Interviewer: A leucine sits on a loop of the target, just before a proline, with both helices of a 64-residue minibinder modelled against the pair. The target is an (S)-ureidoglycine aminohydrolase cupin domain-containing protein from Alphaproteobacteria.

Target sequence: MTCLKKIDHDPASPPESSKALPGRLIAGDPSYLTWALDRSREGATDGPVRTGIWEATPGETVSIKGDSFEFCHILSGRIELTEDGQAPVTFRGGDSFIMKPGFRGVWKTLETVRKIYVIVG

Starting binder: GKGLTPSERISEIVKELAASYRGEHVILDAKEARKIIRAVLSKEFPVNDTIVDSAFEQLRRLLQ

Predicted complex (target, then binder):
Amino acid sequence: MTCLKKIDHDPASPPESSKALPGRLIAGDPSYLTWALDRSREGATDGPVRTGIWEATPGETVSIKGDSFEFCHILSGRIELTEDGQAPVTFRGGDSFIMKPGFRGVWKTLETVRKIYVIVG
Amino acid sequence: GKGLTPSERISEIVKELAASYRGEHVILDAKEARKIIRAVLSKEFPVNDTIVDSAFEQLRRLLQ
Repeated sequence: MTCLKKIDHDPASPPESSKALPGRLIAGDPSYLTWALDRSREGATDGPVRTGIWEATPGETVSIKGDSFEFCHILSGRIELTEDGQAPVTFRGGDSFIMKPGFRGVWKTLETVRKIYVIVG
Repeated sequence: GKGLTPSERISEIVKELAASYRGEHVILDAKEARKIIRAVLSKEFPVNDTIVDSAFEQLRRLLQ
């Protein structure tokens, strides 16, 4: 057993395909690919830590984090992320950001985006 | 055509919903989920609370 795990940005394993959750879709018809590459299960912390690669085609959806924390690094593409009550912020390849617990806003994919993510909780 | 029983079609819809929850990393909320299930199923079936509750339990199991 090793505790070191490489996260390939273009994984060889097949992703899970999905569509926007009804009720969260604002515009477009985005499609998602998710490579759920790791899930730490220990109960000694703030719940599971999930790591993976995710891709979305253009579209606009409501994003609500609830009690979860998410770190994102954008590998390619372009999004506009707007927290409720705030001005929109653009992120593109090379950018990193976090969405803290309690985040509510809008995720607008402007150019097909691929990210590496870490979600706690 | 489809060839699916209503139960099989409902199960298929719930699997699609589960994938959407995973793909957008949405936390399962019972009120929101039941509302979504009722809206989606009612497009193809008459729905009642028993059908919605059963579909919700299937969804919850898939997301555990």

Designer: That pair is the target's L21 and P22. Every structure and change in binding here is computed, not measured.

Interviewer: Evaluate the binder mutations L17→M/S20→E. L17 rests on target P22, while S20 touches target L21 and hydrogen-bonds to the backbone of target K19.

Designer: Predicted affinity falls sharply, with no reliable pose. A charge may suit that stretch of backbone poorly, but either mutation could be responsible.

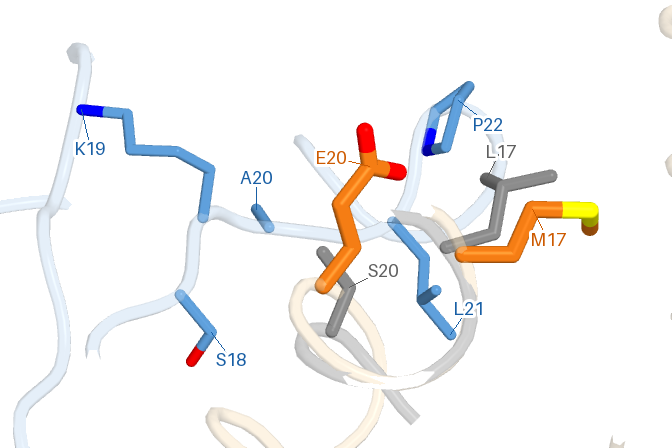
L17→M/S20→E near target K19, L21 and P22, with old side chains gray, new ones orange and target residues blue. Each close-up shows one of several predicted models, with close polar atoms joined by dashes; the discussion ignores those that don't recur across predictions.

Interviewer: Does G23→Q/E24→R weaken or strengthen the grip? G23's backbone hydrogen-bonds to target W54; E24 lies against target A20 and Y32 and bonds to target L21's backbone.

Designer: It weakens the predicted grip, and the pose shifts. The glutamine bonds to target S17's backbone; the arginine bonds to target K19's backbone and touches S18 and L21. These longer side chains may not fit the original arrangement.

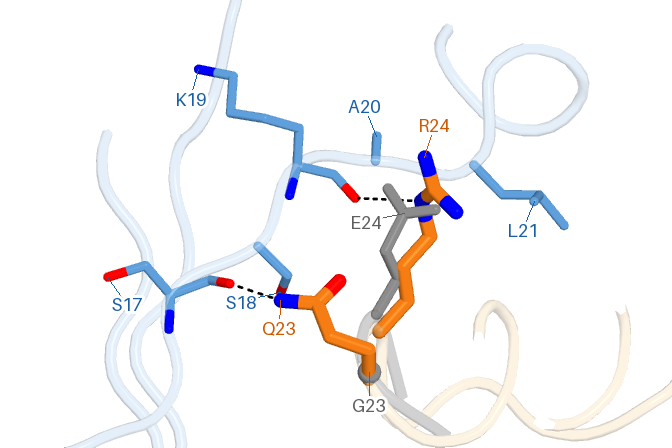
G23→Q/E24→R near target S17, K19 and L21, with the old binder laid onto the new pose.

Interviewer: Would L17→I/E24→D leave binding unaffected? These residues meet target P22 and the target's A20, L21 and Y32, respectively.

Designer: Yes, essentially, in the prediction. The isoleucine only grazes target L21, the aspartate has no lasting contact, and binder I36 leaves target L21. Those contacts seem dispensable, but we keep the starting design.

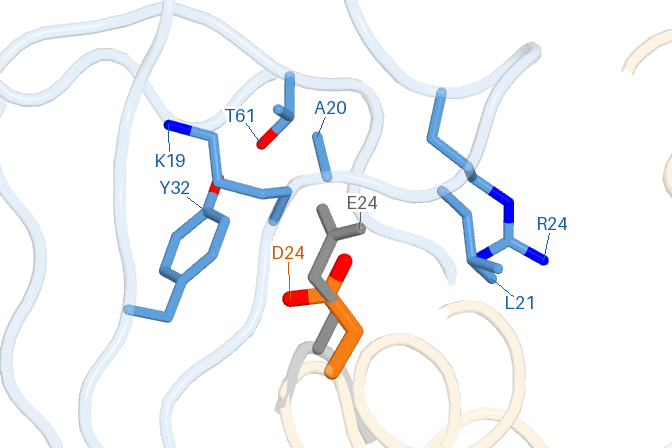
E24→D near target A20, L21 and Y32.

Interviewer: I only have budget for improvements. Does S20→Y/V40→M qualify? S20 lies along target K19 and L21, and V40 against target P22.

Designer: It doesn't; predicted binding drops, and the placement is uncertain. Added bulk may crowd the target's loop.

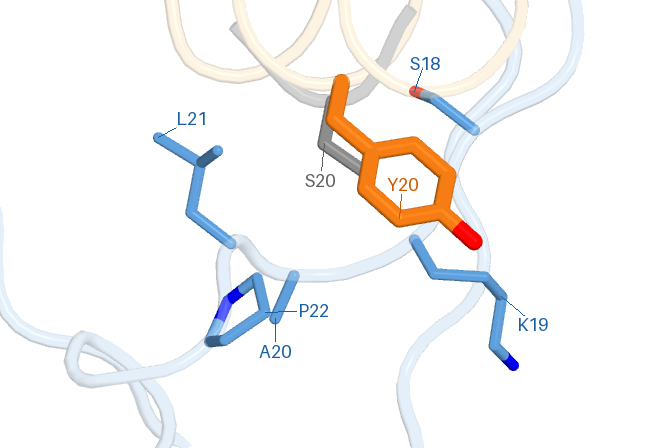
S20→Y near target K19, L21 and P22.

Interviewer: Identify the impact of R22→Y/V26→F. R22 forms a salt bridge with target E16, and V26 sits against target L21 and R24.

Designer: Computed binding strength decreases greatly, without a trustworthy pose. Tyrosine cannot supply the positive charge, and phenylalanine may be too large.

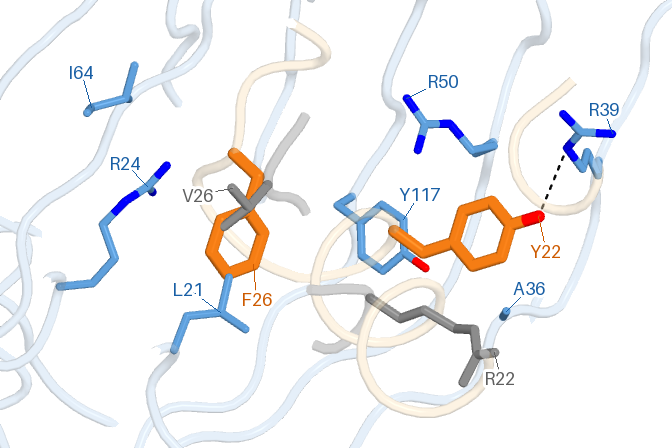
R22→Y/V26→F near target L21, R24 and Y117.

Interviewer: Evaluate L17→Q/R22→S, which replaces the residues meeting target P22 and E16.

Designer: Predicted affinity drops steeply, and no dependable pose emerges. Serine is short and neutral, so losing the salt bridge is a plausible cause.

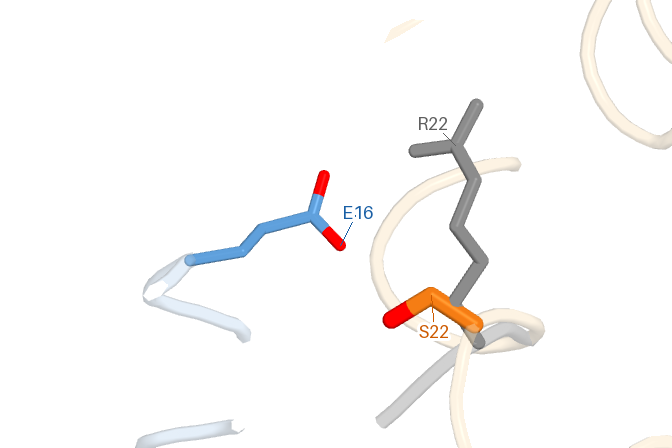
R22→S near target E16, with the variant laid onto the earlier design's pose.

Interviewer: Does A19→S/R22→Q tighten or loosen the grip? Both original residues contact target E16.

Designer: The modelled grip is much looser, with the placement unresolved. Glutamine can hydrogen-bond, but that probably cannot replace arginine's charge.

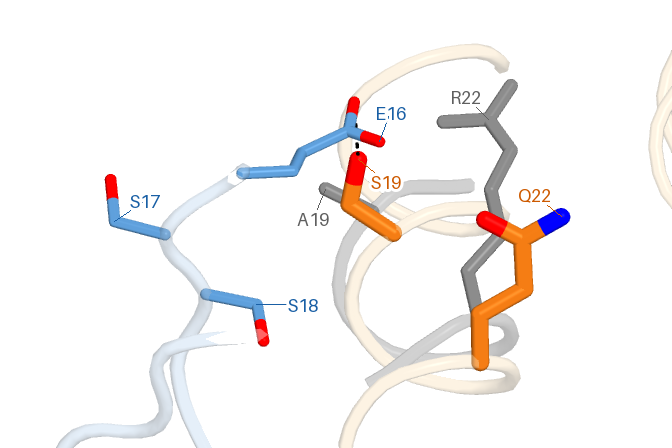
A19→S/R22→Q near target E16, S17 and S18.

Interviewer: Is binding unaffected by S20→Q/E24→Q? The original residues hydrogen-bond to the target backbone at K19 and L21, respectively.

Designer: Yes, it is predicted to stay about level, so neither is kept. Binder Q24 reproduces the glutamate's contacts, suggesting its charge is unnecessary. Binder Q20 rests on target A20 and L21 without serine's hydrogen bond, which also appears expendable.

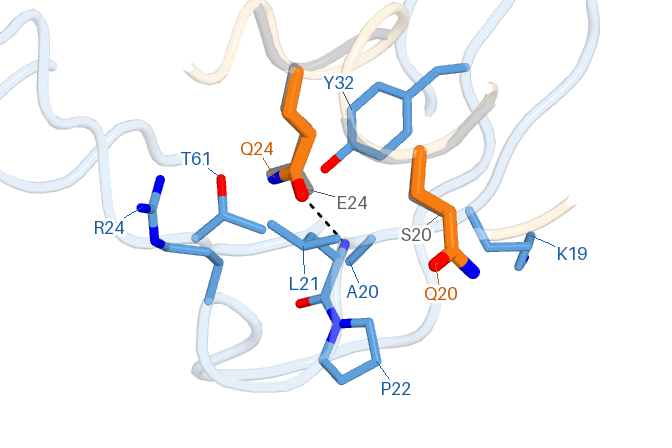
S20→Q/E24→Q near target K19, A20, L21 and Y32.

Interviewer: Does A19→I/R22→Y, at the positions facing target E16, earn a place in my budget?

Designer: No, expected binding goes far down, with no credible pose. Neither replacement complements a carboxylate, which may explain it.

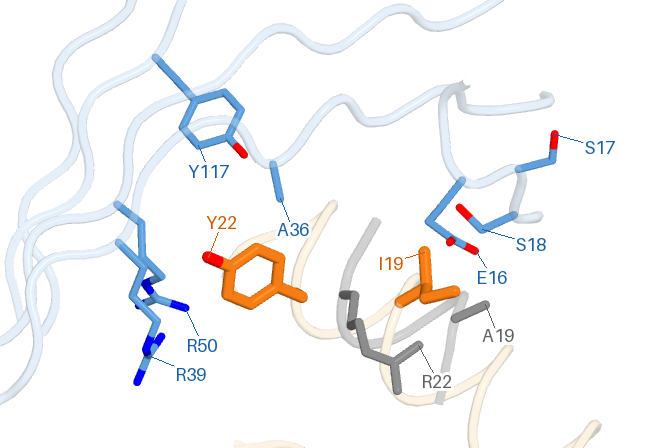
A19→I/R22→Y near target E16, S18 and Y117.

Interviewer: Identify the impact of R22→N/E32→Y. These residues form salt bridges with target E16 and R24, respectively.

Designer: Predicted strength decreases greatly, and the binder finds no convincing position. Every design lacking binder R22 has fared this badly, which implicates its charge, though it has never changed alone.

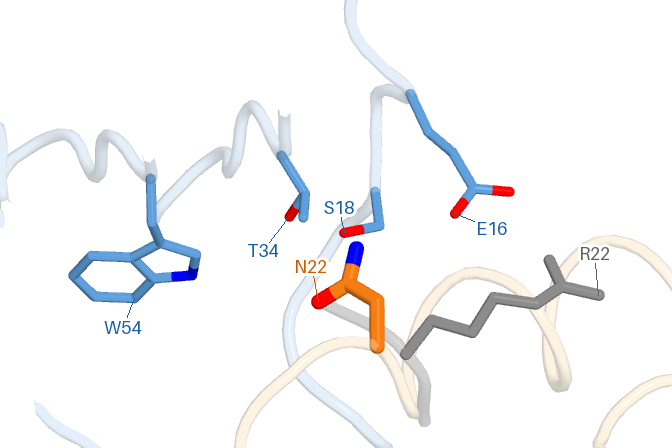
R22→N near target E16, T34 and W54, with the variant laid onto the earlier design's pose.

Interviewer: Evaluate G23→A/E24→M. G23 bonds to target W54, and E24 meets target A20, L21 and Y32.

Designer: Predicted affinity increases, making this the running best. Alanine keeps the backbone bond and adds contact with target Y32. Methionine gives up glutamate's hydrogen bond but spreads across target A20, L21, R24, Y32 and T61. Better nonpolar packing could explain the gain, as could alanine's preference for helices; the credit is shared.

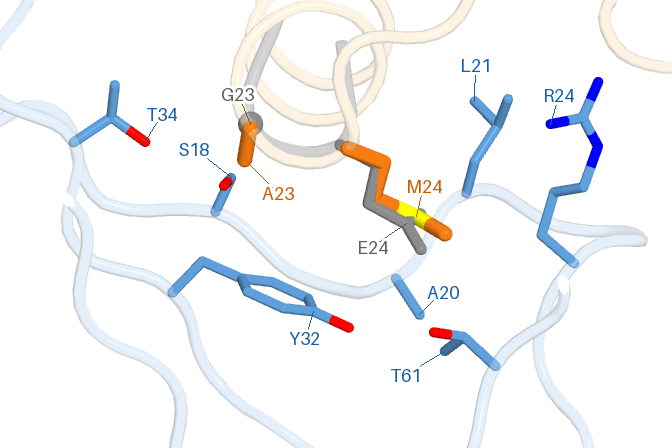
G23→A/E24→M near target A20, L21, R24, Y32 and T61.

Interviewer: Does adding Y21→L/H25→W strengthen or weaken the grip? Y21 leans on target L21, and H25 on target Y117 and I119.

Designer: It weakens the predicted grip severely, leaving the pose in doubt. The binder may need the tyrosine ring, or tryptophan may be too bulky.

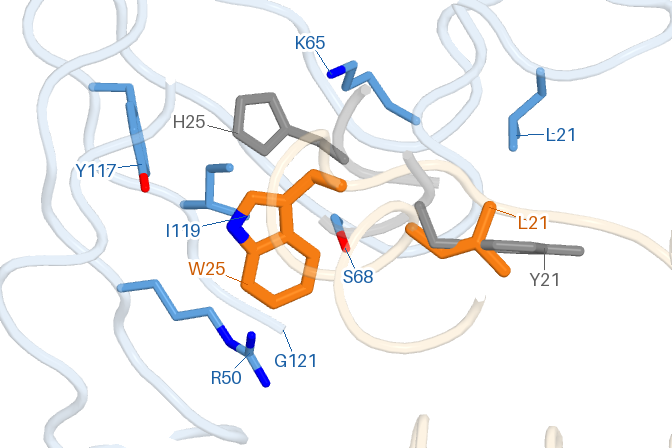
Y21→L/H25→W near target L21, Y117 and I119.

Interviewer: Would S20→E/Q64→R leave binding unchanged? S20 bonds to target K19's backbone, while Q64 just brushes target R39.

Designer: No, computed binding drops. The arginine remains peripheral. The glutamate lies against target K19, A20 and L21 without the hydrogen bond, and binder M24 loses target A20, L21 and R24. Since glutamine was tolerated at binder position 20, the charge may be the trouble.

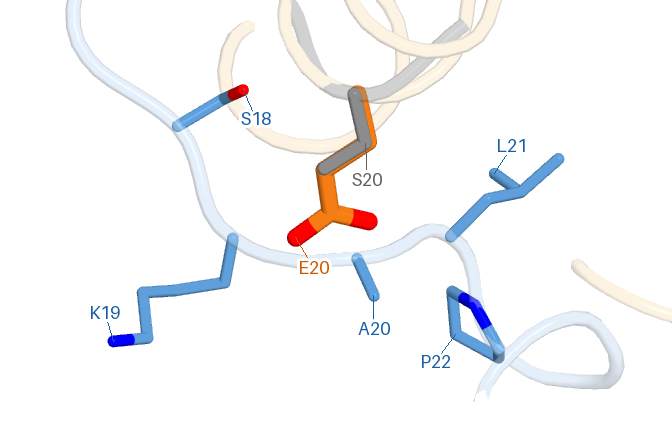
S20→E near target K19, A20 and L21.

Interviewer: Is M24→Q/H25→D worth my budget? M24 covers the target patch around L21 and Y32, and H25 touches target Y117 and I119.

Designer: No, predicted binding is flat, so the running best stays. Glutamine touches target A20 and bonds to target L21's backbone, while aspartate forms salt bridges with target R50 and K65. These polar contacts may offset the lost packing.

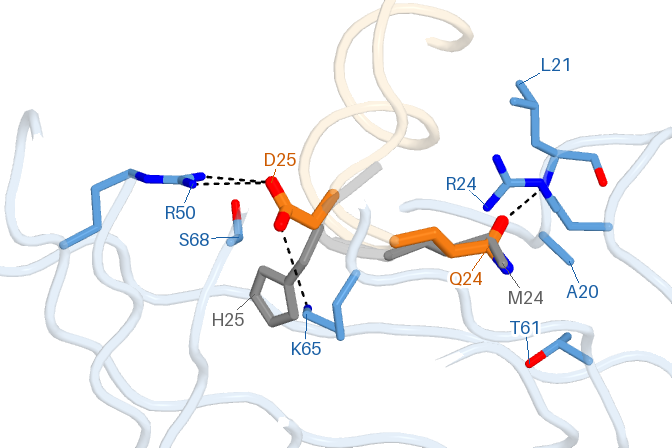
M24→Q/H25→D near target A20, L21, R50 and K65.

Interviewer: Identify the impact of H25→Y/V26→F. H25 meets target Y117 and I119; V26 meets target L21 and R24.

Designer: Modelled binding strength decreases. Both rings keep those partners, and tyrosine adds target R50, so the contacts don't explain the loss. Larger rings might strain the binder's loop.

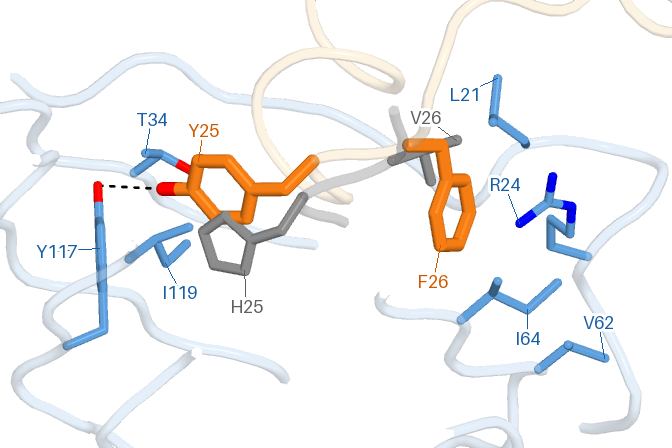
H25→Y/V26→F near target L21, R24, Y117 and I119.

Interviewer: Evaluate I27→D/I36→T. I27 skims target K65 and S68, and I36 rests on target L21 and P22.

Designer: Predicted affinity increases, and this becomes the running best. Aspartate only grazes target D67, and threonine keeps target P22 but loses L21. The contacts offer no clear reason, and neither mutation can be credited alone.

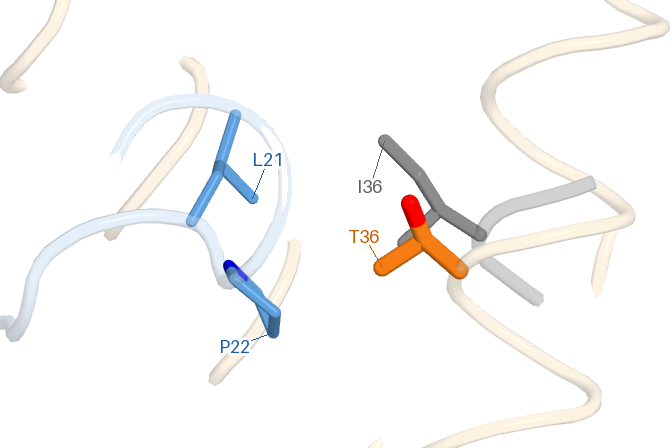
I36→T near target L21 and P22.

Interviewer: Does S20→R/Y21→A loosen or tighten the grip? Both original residues touch target L21, and S20 bonds to target K19's backbone.

Designer: It loosens the predicted grip greatly. Arginine lies along target K19, A20 and L21, bonding to A20's backbone, and binder H25 gains target W54, K65 and E70. Alanine, however, scarcely reaches target L21. Losing the ring, or adding charge at binder position 20, may outweigh the new contacts.

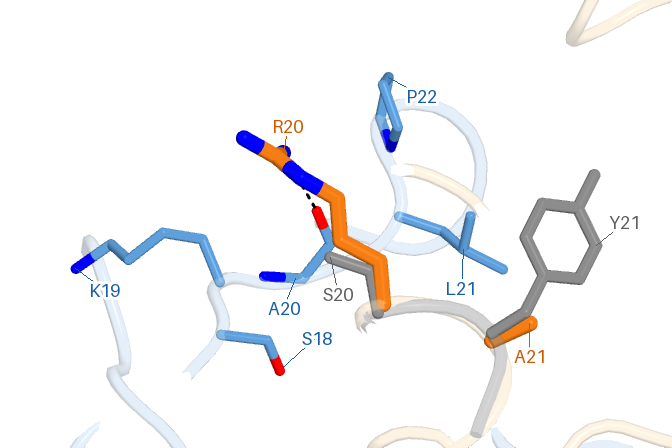
S20→R/Y21→A near target K19, A20 and L21.

Interviewer: Would K2→N/S54→A leave binding unaffected? Neither binder residue has a persistent target contact.

Designer: No, predicted binding rises, giving a new running best. The replacements make no lasting contact either, so the interface doesn't explain it. Alanine might stabilize the binder's third helix.

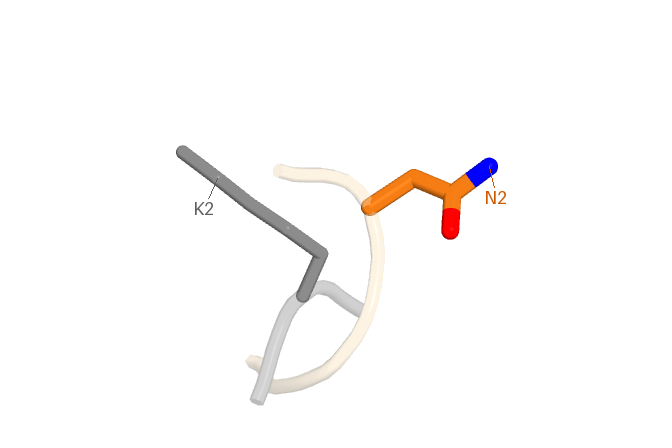
K2→N, with no target residue close enough to be drawn.

Interviewer: Does A19→N/S20→W qualify for my budget? A19 touches target E16, and S20 meets target K19 and L21.

Designer: It doesn't; predicted binding falls heavily, with no reliable pose. Tryptophan may crowd the target's loop, and asparagine tends to weaken helices.

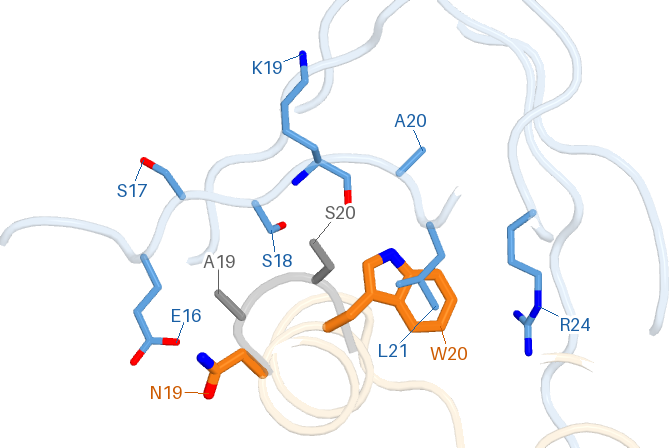
A19→N/S20→W near target E16, K19 and L21.

Interviewer: Which design is best overall?

Designer: The one carrying G23→A/E24→M, I27→D/I36→T and K2→N/S54→A. It is predicted to bind far better than the start, with a confidently modelled interface.

Final binder: GNGLTPSERISEIVKELAASYRAMHVDLDAKEARKTIRAVLSKEFPVNDTIVDAAFEQLRRLLQ

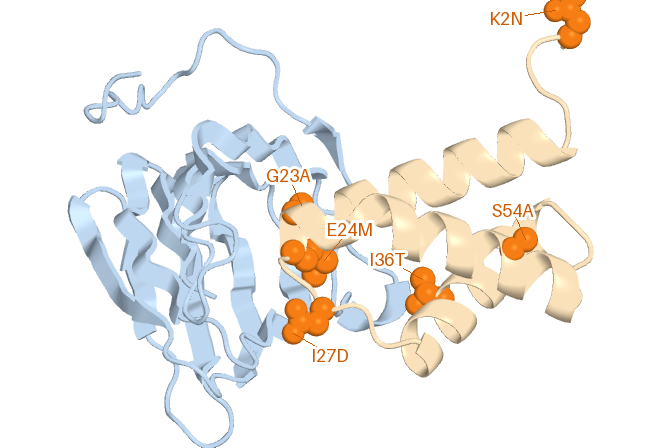
The final complex, with the target pale blue, the binder pale orange and side chains that differ from the start as orange spheres.

Interviewer: What does this target want from a binder?

Designer: Mutations came in pairs, so single-position advice is inference. The predictions favor arginine at binder position 22, facing target E16, with a small A19 beside it. Around target L21, they favor binder Y21, a compact V26 and a neutral, nonaromatic residue at 20.

They also favor binder A23 and M24 together, with alanine against target Y32 and W54 and methionine across target A20, L21, R24 and T61, though glutamine at 24 with aspartate at 25 does about as well. The best design keeps binder H25 on target Y117 and I119, binder E32 paired with target R24, and binder T36 on target P22.

The predictions disfavor replacing binder R22 or Y21, putting a charge or ring at binder position 20, and placing larger aromatics at 25 or 26.